# Tuning an antibody against a pinworm ankyrin-repeat protein

A lysine, flanked on its helix by an aspartate and a histidine, stands amid the highly charged site studied here. The target is an ANK_REP_REGION domain-containing protein from Enterobius vermicularis, possibly just one domain of it. All structures and effects described here are predicted, and none is measured.

Target sequence: MDFPYIKQLCELSKKGDLESIRRLLDKHRKDFDEGQIKEAMERALFVASEFGHLEIVQFFVNYGVNVTIRDGDGVNN

Starting antibody Fv: VH: QVQLQESGAEVMKPGASVKISCKATGYNITDYDTEWVKQRPGHGLEWIGEISPRLGAAYYNEKFKGKATFTADTSSNTAYMQLSSLTSEDSAVYYCARGYGGFDYWGQGTTLTVSS VL: DIELTQSPATLSVTPGDSVSLSCRASQSVDSILHWYQQKSHESPRLLIKYASQLESGIPSRFSGSGSGTDFTLSINSVETEDFGMYFCQQENVDLTTFGGGTKLEIK

Predicted structure:
């Protein structure tokens, strides 16, 4: 199942709205563990990169997001 | 025990300002958002906004920009909401609440009556 | 601008009945939807977080379901203390929004 706010996080990353991203992640921080949050940020990072929002990409990278792309031969399986 | 204690009921004249307090016990207000909610008879719950100490910011429902202002005093562990330029439309019960993913603790409510 | 529409506006039941209350969002809020109870002359009380997570101390006759735009609060075998107002709240889109409420009243 998708992480509970992944669609909104991706939409904000597409729009380049870093302040709303910060608020969304902070608002729900105590109800989800850091691993779940990092997974959601990894998915949103590709969106921010696709739409050219460098500040958002840097924010996700500074948070320690793993940018490893899962390939089709199951390296991460 | 987590508890939010609001200031007592207020009767105010149109055009005045009022400051409602929300004293927290059982937690540090710098660790959570403090939420403010308006409830008029027949109108349900209406979110006014929040102060977020972790982000150093306040966020307002567009309807209340210019009407409500949030502050917090960490030394007294108390959040405040000021309502300005009062009208009869501001007569309501005002709640503070603790927020971090839902509003899990609420104050008892402050009744504000604005009358000429 | 996001709207939450709760239905029915009023639900009249006899203690022991099982009921479902609806909350519909004008656009997807993922699963970031919470349910509150407010009894007469009391502050609201958080019942359910994130569509389906029962808050500590809430009786298990309460449950929640849904995601996206359609959400349901269910009360299995309504008790006399359950009468009051029920509100849904989203915290995902455009900060936060409450629904208009459903009044649960005795028949």
């Amino acid at each position: 199942m998708d992480f509970p706010y992944i669609k909104q996080l991706c939409e904000l990353s597409k729009k380049g709205d870093l302040e709303s991203i910060r608020r969304l992640l902070d608002k729900h921080r105590k109800d989800f563990d850091e691993g779940q949050i990092k997974e959601a940020m990894e998915r949103a990072l590709f969106v921010a990169s696709e739409f050219g929002h460098l500040e958002i990409v840097q924010f996700f990278v500074n948070y320690g997001v793993n940018v490893t792309i899962r390939d089709g031969d199951g390296v991460n399986n | 025990q987590v508890q939010l204690q609001e200031s007592g009921a207020e009767v105010m004249k149109p055009g005045a300002s009022v400051k409602i307090s929300c004293k927290a016990t059982g937690y540090n207000i710098t660790d959570y958002d403090t939420e403010w909610v308006k409830q008029r008879p027949g109108h349900g719950l209406e979110w006014i906004g929040e102060i977020s100490p972790r982000l150093g910011a306040a966020y307002y429902n567009e309807k209340f920009k210019g009407k409500a202002t949030f502050t917090a005093d960490t030394s007294s562990n108390t959040a405040y909401m000021q309502l300005s330029s009062l009208t009869s439309e501001d007569s309501a019960v005002y709640y503070c609440a603790r927020g971090y993913g839902g509003f899990d603790y609420w104050g008892q409510g402050t009744t504000l009556t604005v009358s000429s | 601008d996001i709207e939450l529409t709760q239905s029915p506006a009023t639900l009249s039941v006899t203690p022991g009945d099982s009921v479902s209350l609806s909350c519909r969002a004008s656009q997807s809020v993922d699963s970031i939807l919470h349910w509150y109870q407010q009894k007469s002359h009391e502050s609201p009380r958080l019942l359910i977080k994130y569509a389906s997570q029962l808050e500590s101390g809430i009786p298990s006759r309460f449950s929640g379901s849904g995601s996206g735009t359609d959400f349901t609060l269910s009360i299995n075998s309504v008790e006399t203390e359950d009468f009051g107002m029920y509100f849904c709240q989203q915290e995902n889109v455009d900060l936060t929004t409450f629904g208009g409420g459903t009044k649960l009243e005795i028949k």

HC and LC mark the antibody's heavy and light chains, numbered sequentially along each; residues without either prefix belong to the target. Each variant is built on, and compared with, the baseline, meaning the best design so far.

## 1. HC Arg54Met and LC Ser31Thr

HC Arg54, in CDR-H2, forms a salt bridge with Asp26 and lies against the like-charged Arg29. LC Ser31, in CDR-L1, touches Pro4. Is predicted binding preserved with HC Arg54Met and LC Ser31Thr?

No, it is greatly reduced, and no reliable pose emerges. Losing the salt bridge is a plausible cause, but the two mutations cannot be separated.

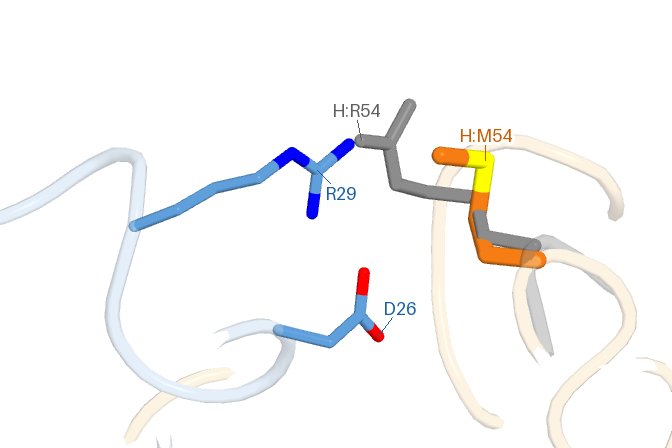
HC Arg54Met with Asp26 and Arg29, showing the old side chain in gray, the new in orange and target residues in blue. Here and below, any dashes link polar atoms that lie close in one sampled model; only those that persist from model to model count as bonds in the text.

## 2. HC Leu55Asp

HC Leu55, in CDR-H2, rests against Arg23 and Asp26. If HC Leu55Asp were made, would modelled binding suffer?

Yes, it would, and the complex becomes uncertain. Aspartate probably gives up nonpolar packing while bringing a negative charge near Asp26.

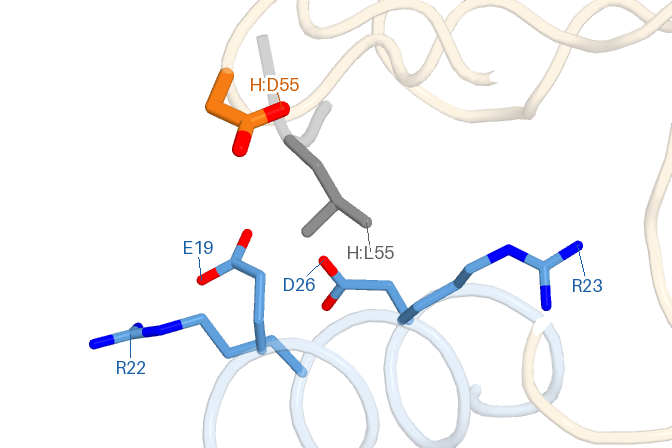
HC Leu55Asp with Glu19, Arg22, Arg23 and Asp26.

## 3. HC Tyr100Leu

HC Tyr100, in CDR-H3, leans on Lys30. Compared with the baseline, does HC Tyr100Leu improve predicted binding?

Yes, it improves. Leucine touches both Lys27 and Lys30, and may fit their hydrocarbon stems better than a rigid ring does. This variant becomes the baseline.

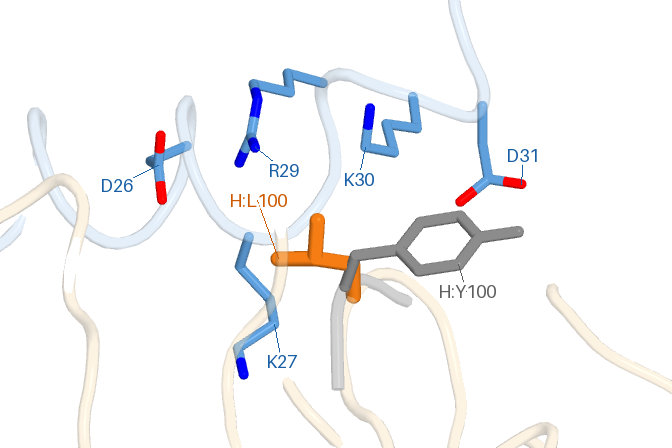
HC Tyr100Leu with target residues including Lys27 and Lys30.

## 4. HC Asp31Ser

HC Asp31, in CDR-H1, makes a backbone hydrogen bond to Arg29. Is computed binding preserved with HC Asp31Ser?

Yes, essentially. Serine keeps the bond, which presumably needs no particular side chain. The baseline stays as it is.

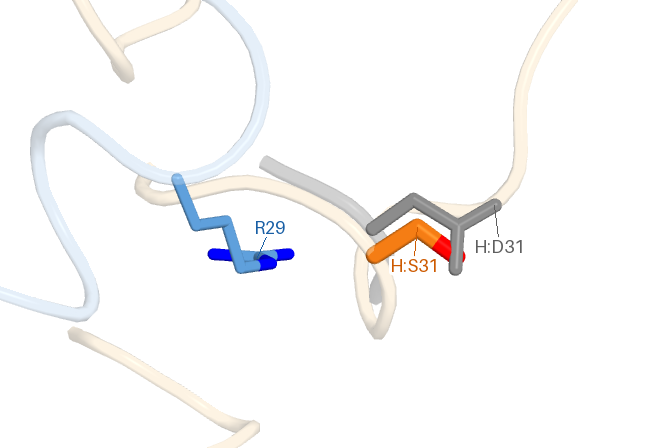
HC Asp31Ser with Arg29.

## 5. LC Asp30Tyr

LC Asp30, in CDR-L1, touches Pro4, Tyr5 and Lys7 and hydrogen-bonds to the backbone of Lys7 and Gln8. Would predicted binding suffer with LC Asp30Tyr?

Yes, it would. Tyrosine contacts Pro4, Lys7 and Gln8 and hydrogen-bonds to Glu11, but the backbone bonds disappear. LC Ile32 also leaves Pro4, and LC Asn92 leaves Gln8, suggesting that the bulky ring displaces its neighbors.

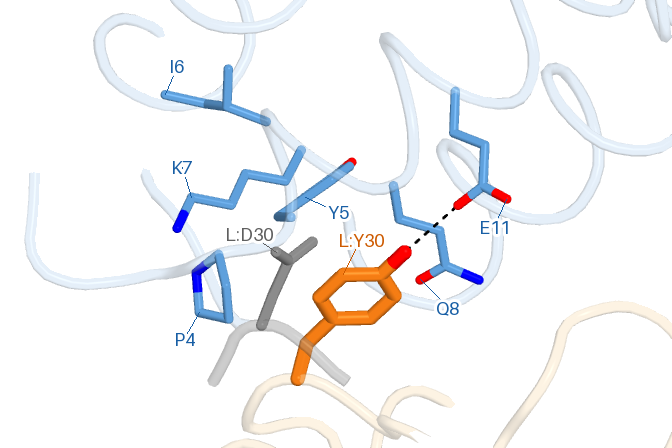
LC Asp30Tyr with target residues including Pro4, Lys7, Gln8 and Glu11.

## 6. LC Asn92Thr

LC Asn92, in CDR-L3, contacts Gln8, partly through a backbone hydrogen bond. Does LC Asn92Thr improve on the baseline's modelled binding?

No, the two are on a par. Threonine still touches Gln8, and new backbone bonds from LC Glu91 and LC Val93 may replace the lost one. The mutation is not kept.

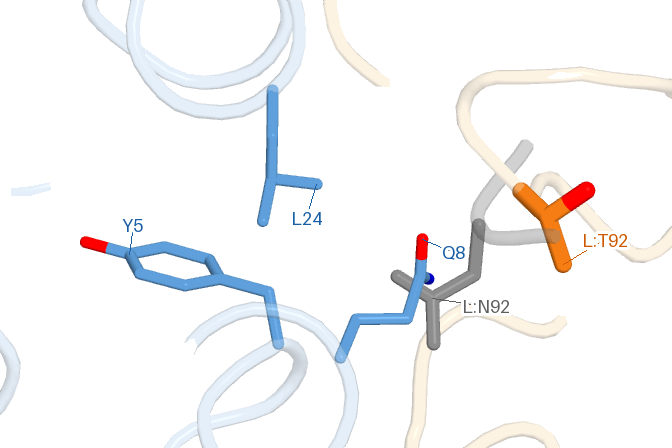
LC Asn92Thr with Tyr5, Gln8 and Leu24.

## 7. HC Leu55Val

HC Leu55 lies across Arg23 and Asp26. Is predicted binding preserved with HC Leu55Val?

No, it is reduced. Valine makes no lasting contact with the target. Like aspartate, it seems to lack leucine's nonpolar reach.

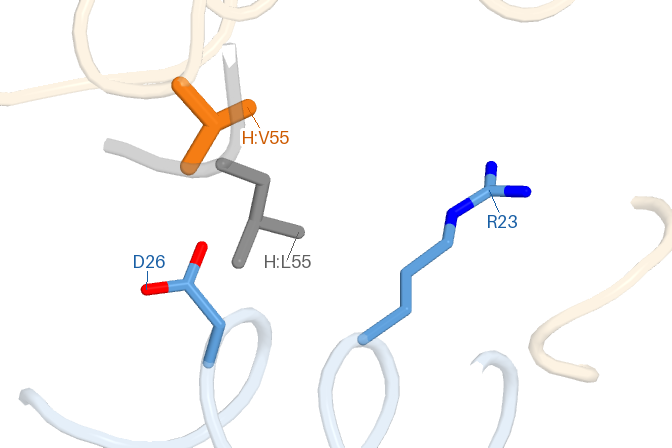
HC Leu55Val with Arg23 and Asp26.

## 8. LC Val93Gln

LC Val93, in CDR-L3, only grazes Gln8. If LC Val93Gln were made, would computed binding suffer?

Yes, severely, leaving no dependable pose. So faint a contact does not explain the loss, though a longer polar side chain might crowd the interface.

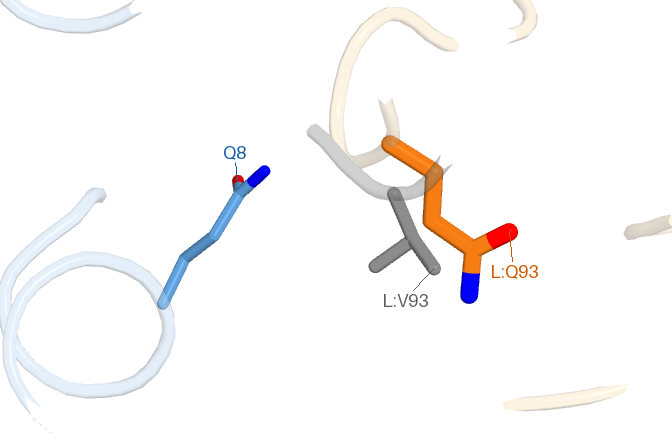
LC Val93Gln with Gln8.

## 9. HC Tyr59Leu

HC Tyr59, in CDR-H2, lies against Arg23. Compared with the baseline, does HC Tyr59Leu improve predicted binding?

No, it declines. Leucine hardly reaches Arg23, and the salt bridge from HC Glu50 to that arginine is lost. The flat ring may hold Arg23 in position for pairing.

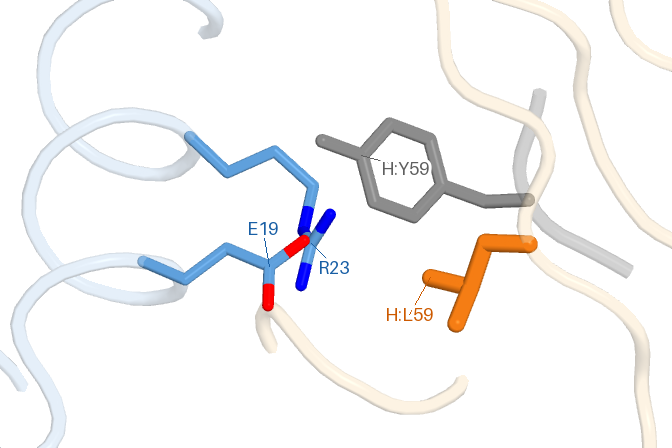
HC Tyr59Leu with Glu19 and Arg23.

## 10. HC Asp33Trp and LC Lys49Thr

HC Asp33, in CDR-H1, pairs with Lys27 but sits near the like-charged Asp26. LC Lys49, in the framework, pairs with the target's Asp31. Is modelled binding preserved with HC Asp33Trp and LC Lys49Thr?

No, it falls sharply, and no convincing pose is found. Both salt bridges are removed and tryptophan adds considerable bulk, so either mutation could be responsible.

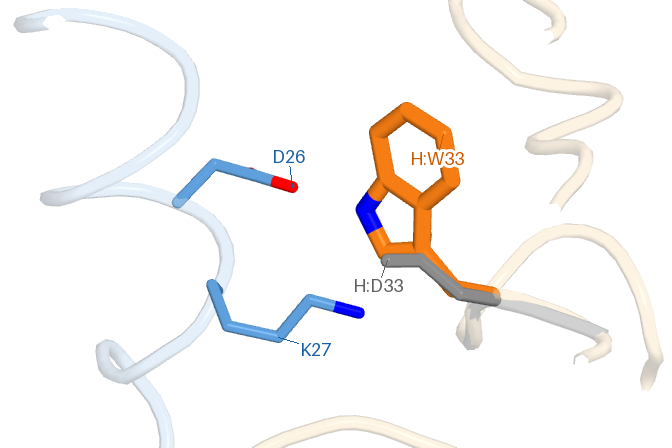
HC Asp33Trp with Asp26 and Lys27, the variant overlaid on the earlier design's pose.

## 11. HC Asp33His

HC Asp33 is attracted to Lys27 and repelled by Asp26. Would predicted binding suffer with HC Asp33His?

No, it would actually improve. Histidine hydrogen-bonds to Asp26 and rests against Arg23 and Lys27. Nearby, HC Ser52 gains a hydrogen bond to Asp26, and HC Asp31 now forms a salt bridge with Arg29. Replacing repulsion with a hydrogen bond probably outweighs the lost pairing with Lys27. This variant becomes the baseline.

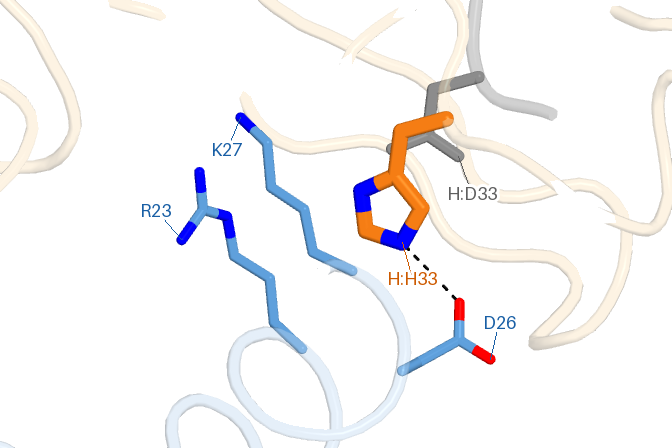
HC Asp33His with Arg23, Asp26 and Lys27.

## 12. LC Asp30Asn

LC Asp30 now forms a salt bridge with Lys7. Does LC Asp30Asn improve on the baseline's computed binding?

No, it is on a par, and aspartate stays. Asparagine merely brushes Lys7. Taken with the tyrosine result, this suggests that size matters more than charge here.

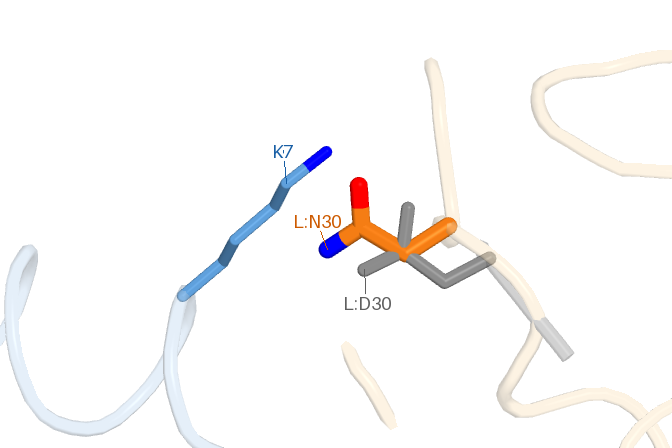
LC Asp30Asn with Lys7.

## 13. HC Gly99Tyr and LC Asn92Thr

HC Gly99, in CDR-H3, scarcely touches Lys27, while LC Asn92 hydrogen-bonds to Gln8. Is predicted binding preserved with HC Gly99Tyr and LC Asn92Thr?

It is preserved and improved. Tyrosine fits against Lys27 and His28 and hydrogen-bonds to Tyr5 and His28, while threonine only skims Gln8. The ring seems to fill vacant space. Since LC Asn92Thr alone was neutral on an earlier baseline, tyrosine is the likelier contributor, although it is never tested alone. Both mutations enter the baseline.

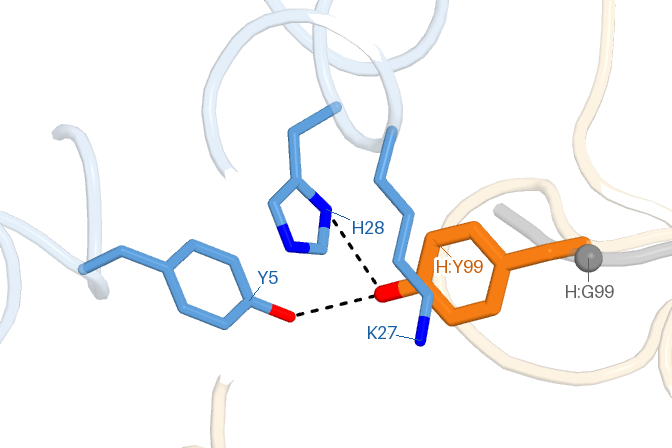
HC Gly99Tyr with Tyr5, Lys27 and His28, the old binder overlaid on the new pose.

## 14. LC Glu55Gln

LC Glu55, in CDR-L2, has no stable contact with the target. If LC Glu55Gln were made, would modelled binding suffer?

No, it would hold steady. Glutamine also stays clear of the target, so this charge seems unimportant. The baseline is unchanged.

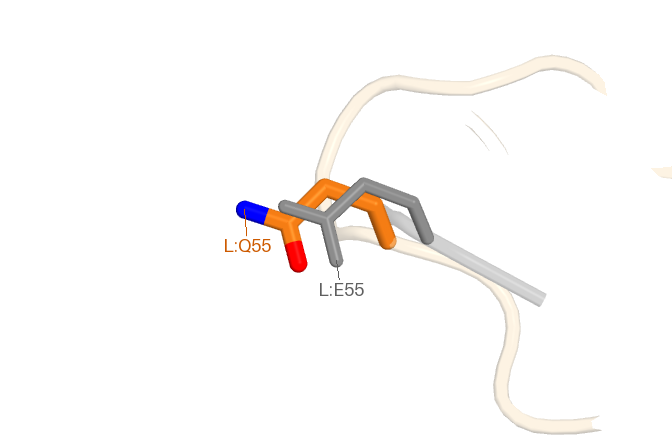
LC Glu55Gln, with no target residue near enough to draw.

## 15. HC Asp31Ser and HC Tyr59Glu

HC Asp31 pairs with Arg29 and touches Lys30. HC Tyr59 lies on Arg23 and now hydrogen-bonds to Glu19. Compared with the baseline, do HC Asp31Ser and HC Tyr59Glu improve predicted binding?

No, it declines steeply, and the pose becomes unreliable. Glutamate removes the ring and may repel Glu19. Serine was tolerated earlier, but that was before HC Asp31 had a salt bridge to lose, so both mutations may contribute.

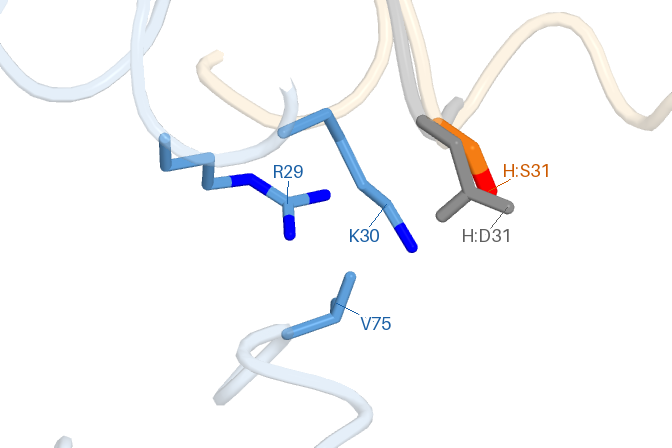
HC Asp31Ser with Arg29, Lys30 and Val75, the variant overlaid on the earlier design's pose.

## 16. HC Ala58Pro and LC Glu55Gln

Neither HC Ala58, in CDR-H2, nor LC Glu55 consistently touches the target. Is computed binding preserved with HC Ala58Pro and LC Glu55Gln?

Yes, essentially. Neither new residue engages the target. Arg23 switches its salt bridge from HC Glu50 to LC Asp94, apparently an even trade. Neither mutation is kept.

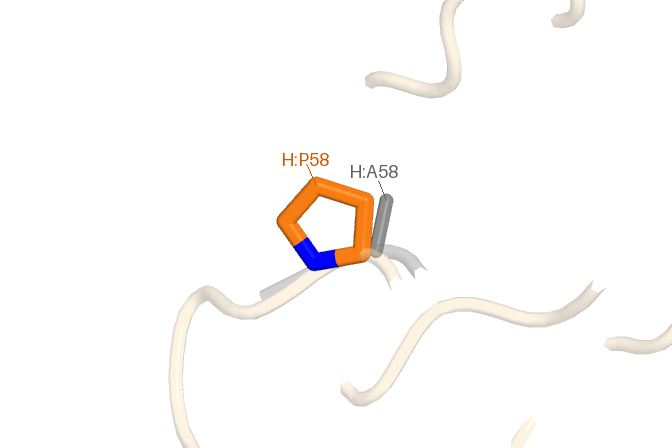
HC Ala58Pro, with no target residue near enough to draw.

## 17. HC Ala57Ser

HC Ala57, in CDR-H2, makes no persistent target contact. Would predicted binding suffer with HC Ala57Ser?

No, it would hold steady. The added hydroxyl finds no lasting partner on the target, which likely explains the lack of effect. Alanine stays.

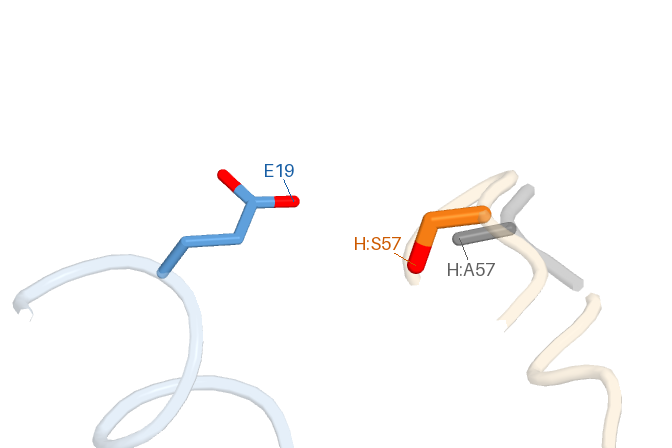
HC Ala57Ser with Glu19.

## 18. LC Gln53Thr

LC Gln53, in CDR-L2, just brushes Met1. Does LC Gln53Thr improve on the baseline's modelled binding?

No, it is on a par. Threonine loses that marginal contact, which probably contributes little. The baseline stands.

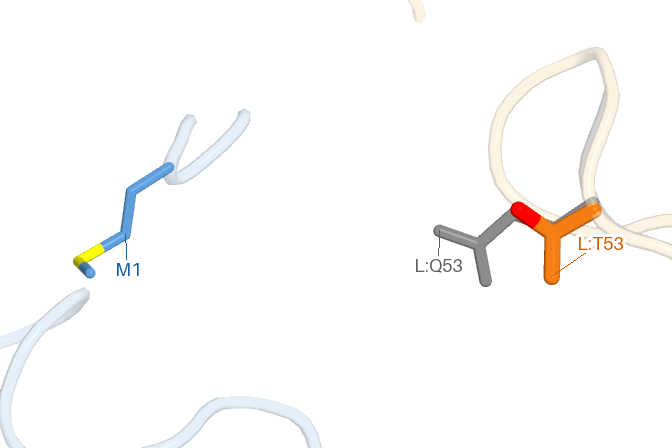
LC Gln53Thr with Met1.

## The resulting design

Variant 13 is the best overall, carrying HC Asp33His, HC Gly99Tyr, HC Tyr100Leu and LC Asn92Thr. Its predicted binding is far better than the starting design's, and its interface is modelled with confidence.

Final sequence: VH: QVQLQESGAEVMKPGASVKISCKATGYNITDYHTEWVKQRPGHGLEWIGEISPRLGAAYYNEKFKGKATFTADTSSNTAYMQLSSLTSEDSAVYYCARYLGGFDYWGQGTTLTVSS VL: DIELTQSPATLSVTPGDSVSLSCRASQSVDSILHWYQQKSHESPRLLIKYASQLESGIPSRFSGSGSGTDFTLSINSVETEDFGMYFCQQETVDLTTFGGGTKLEIK

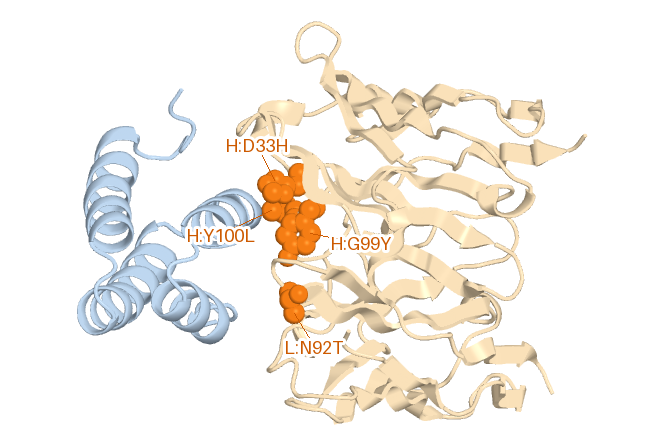
The whole final complex, with the target in pale blue, the binder in pale orange and side chains that differ from the start as orange spheres.

## What this target wants from a binder

The predictions favor surrounding Lys27 with both charge and packing. HC Glu35, HC Glu50 and LC Glu91 supply acidic partners, while a tyrosine at HC 99 covers Lys27 and His28 and reaches Tyr5. Beside it, leucine at HC 100 suits Lys30 better than tyrosine does.

Asp26 is best served by hydrogen-bonding or positive partners, here HC His33, HC Ser52 and HC Arg54, with leucine's nonpolar reach at HC 55. Arg23 favors the aromatic ring at HC 59. On the light chain, LC Lys49 and LC Tyr50 meet the target's Asp31, LC Ile32 covers Pro4 and Tyr5, and the compact LC Val93 nestles against Leu12, Ser20, Arg23 and Leu24.

The predictions argue against acidic residues beside Asp26, a shorter side chain at HC 55, losing the ring at HC 59, a bulky ring at LC 30 and glutamine at LC 93. The substitutions tried at HC 57, HC 58, LC 53 and LC 55, all at or beyond the rim of the interface, leave expected binding about the same.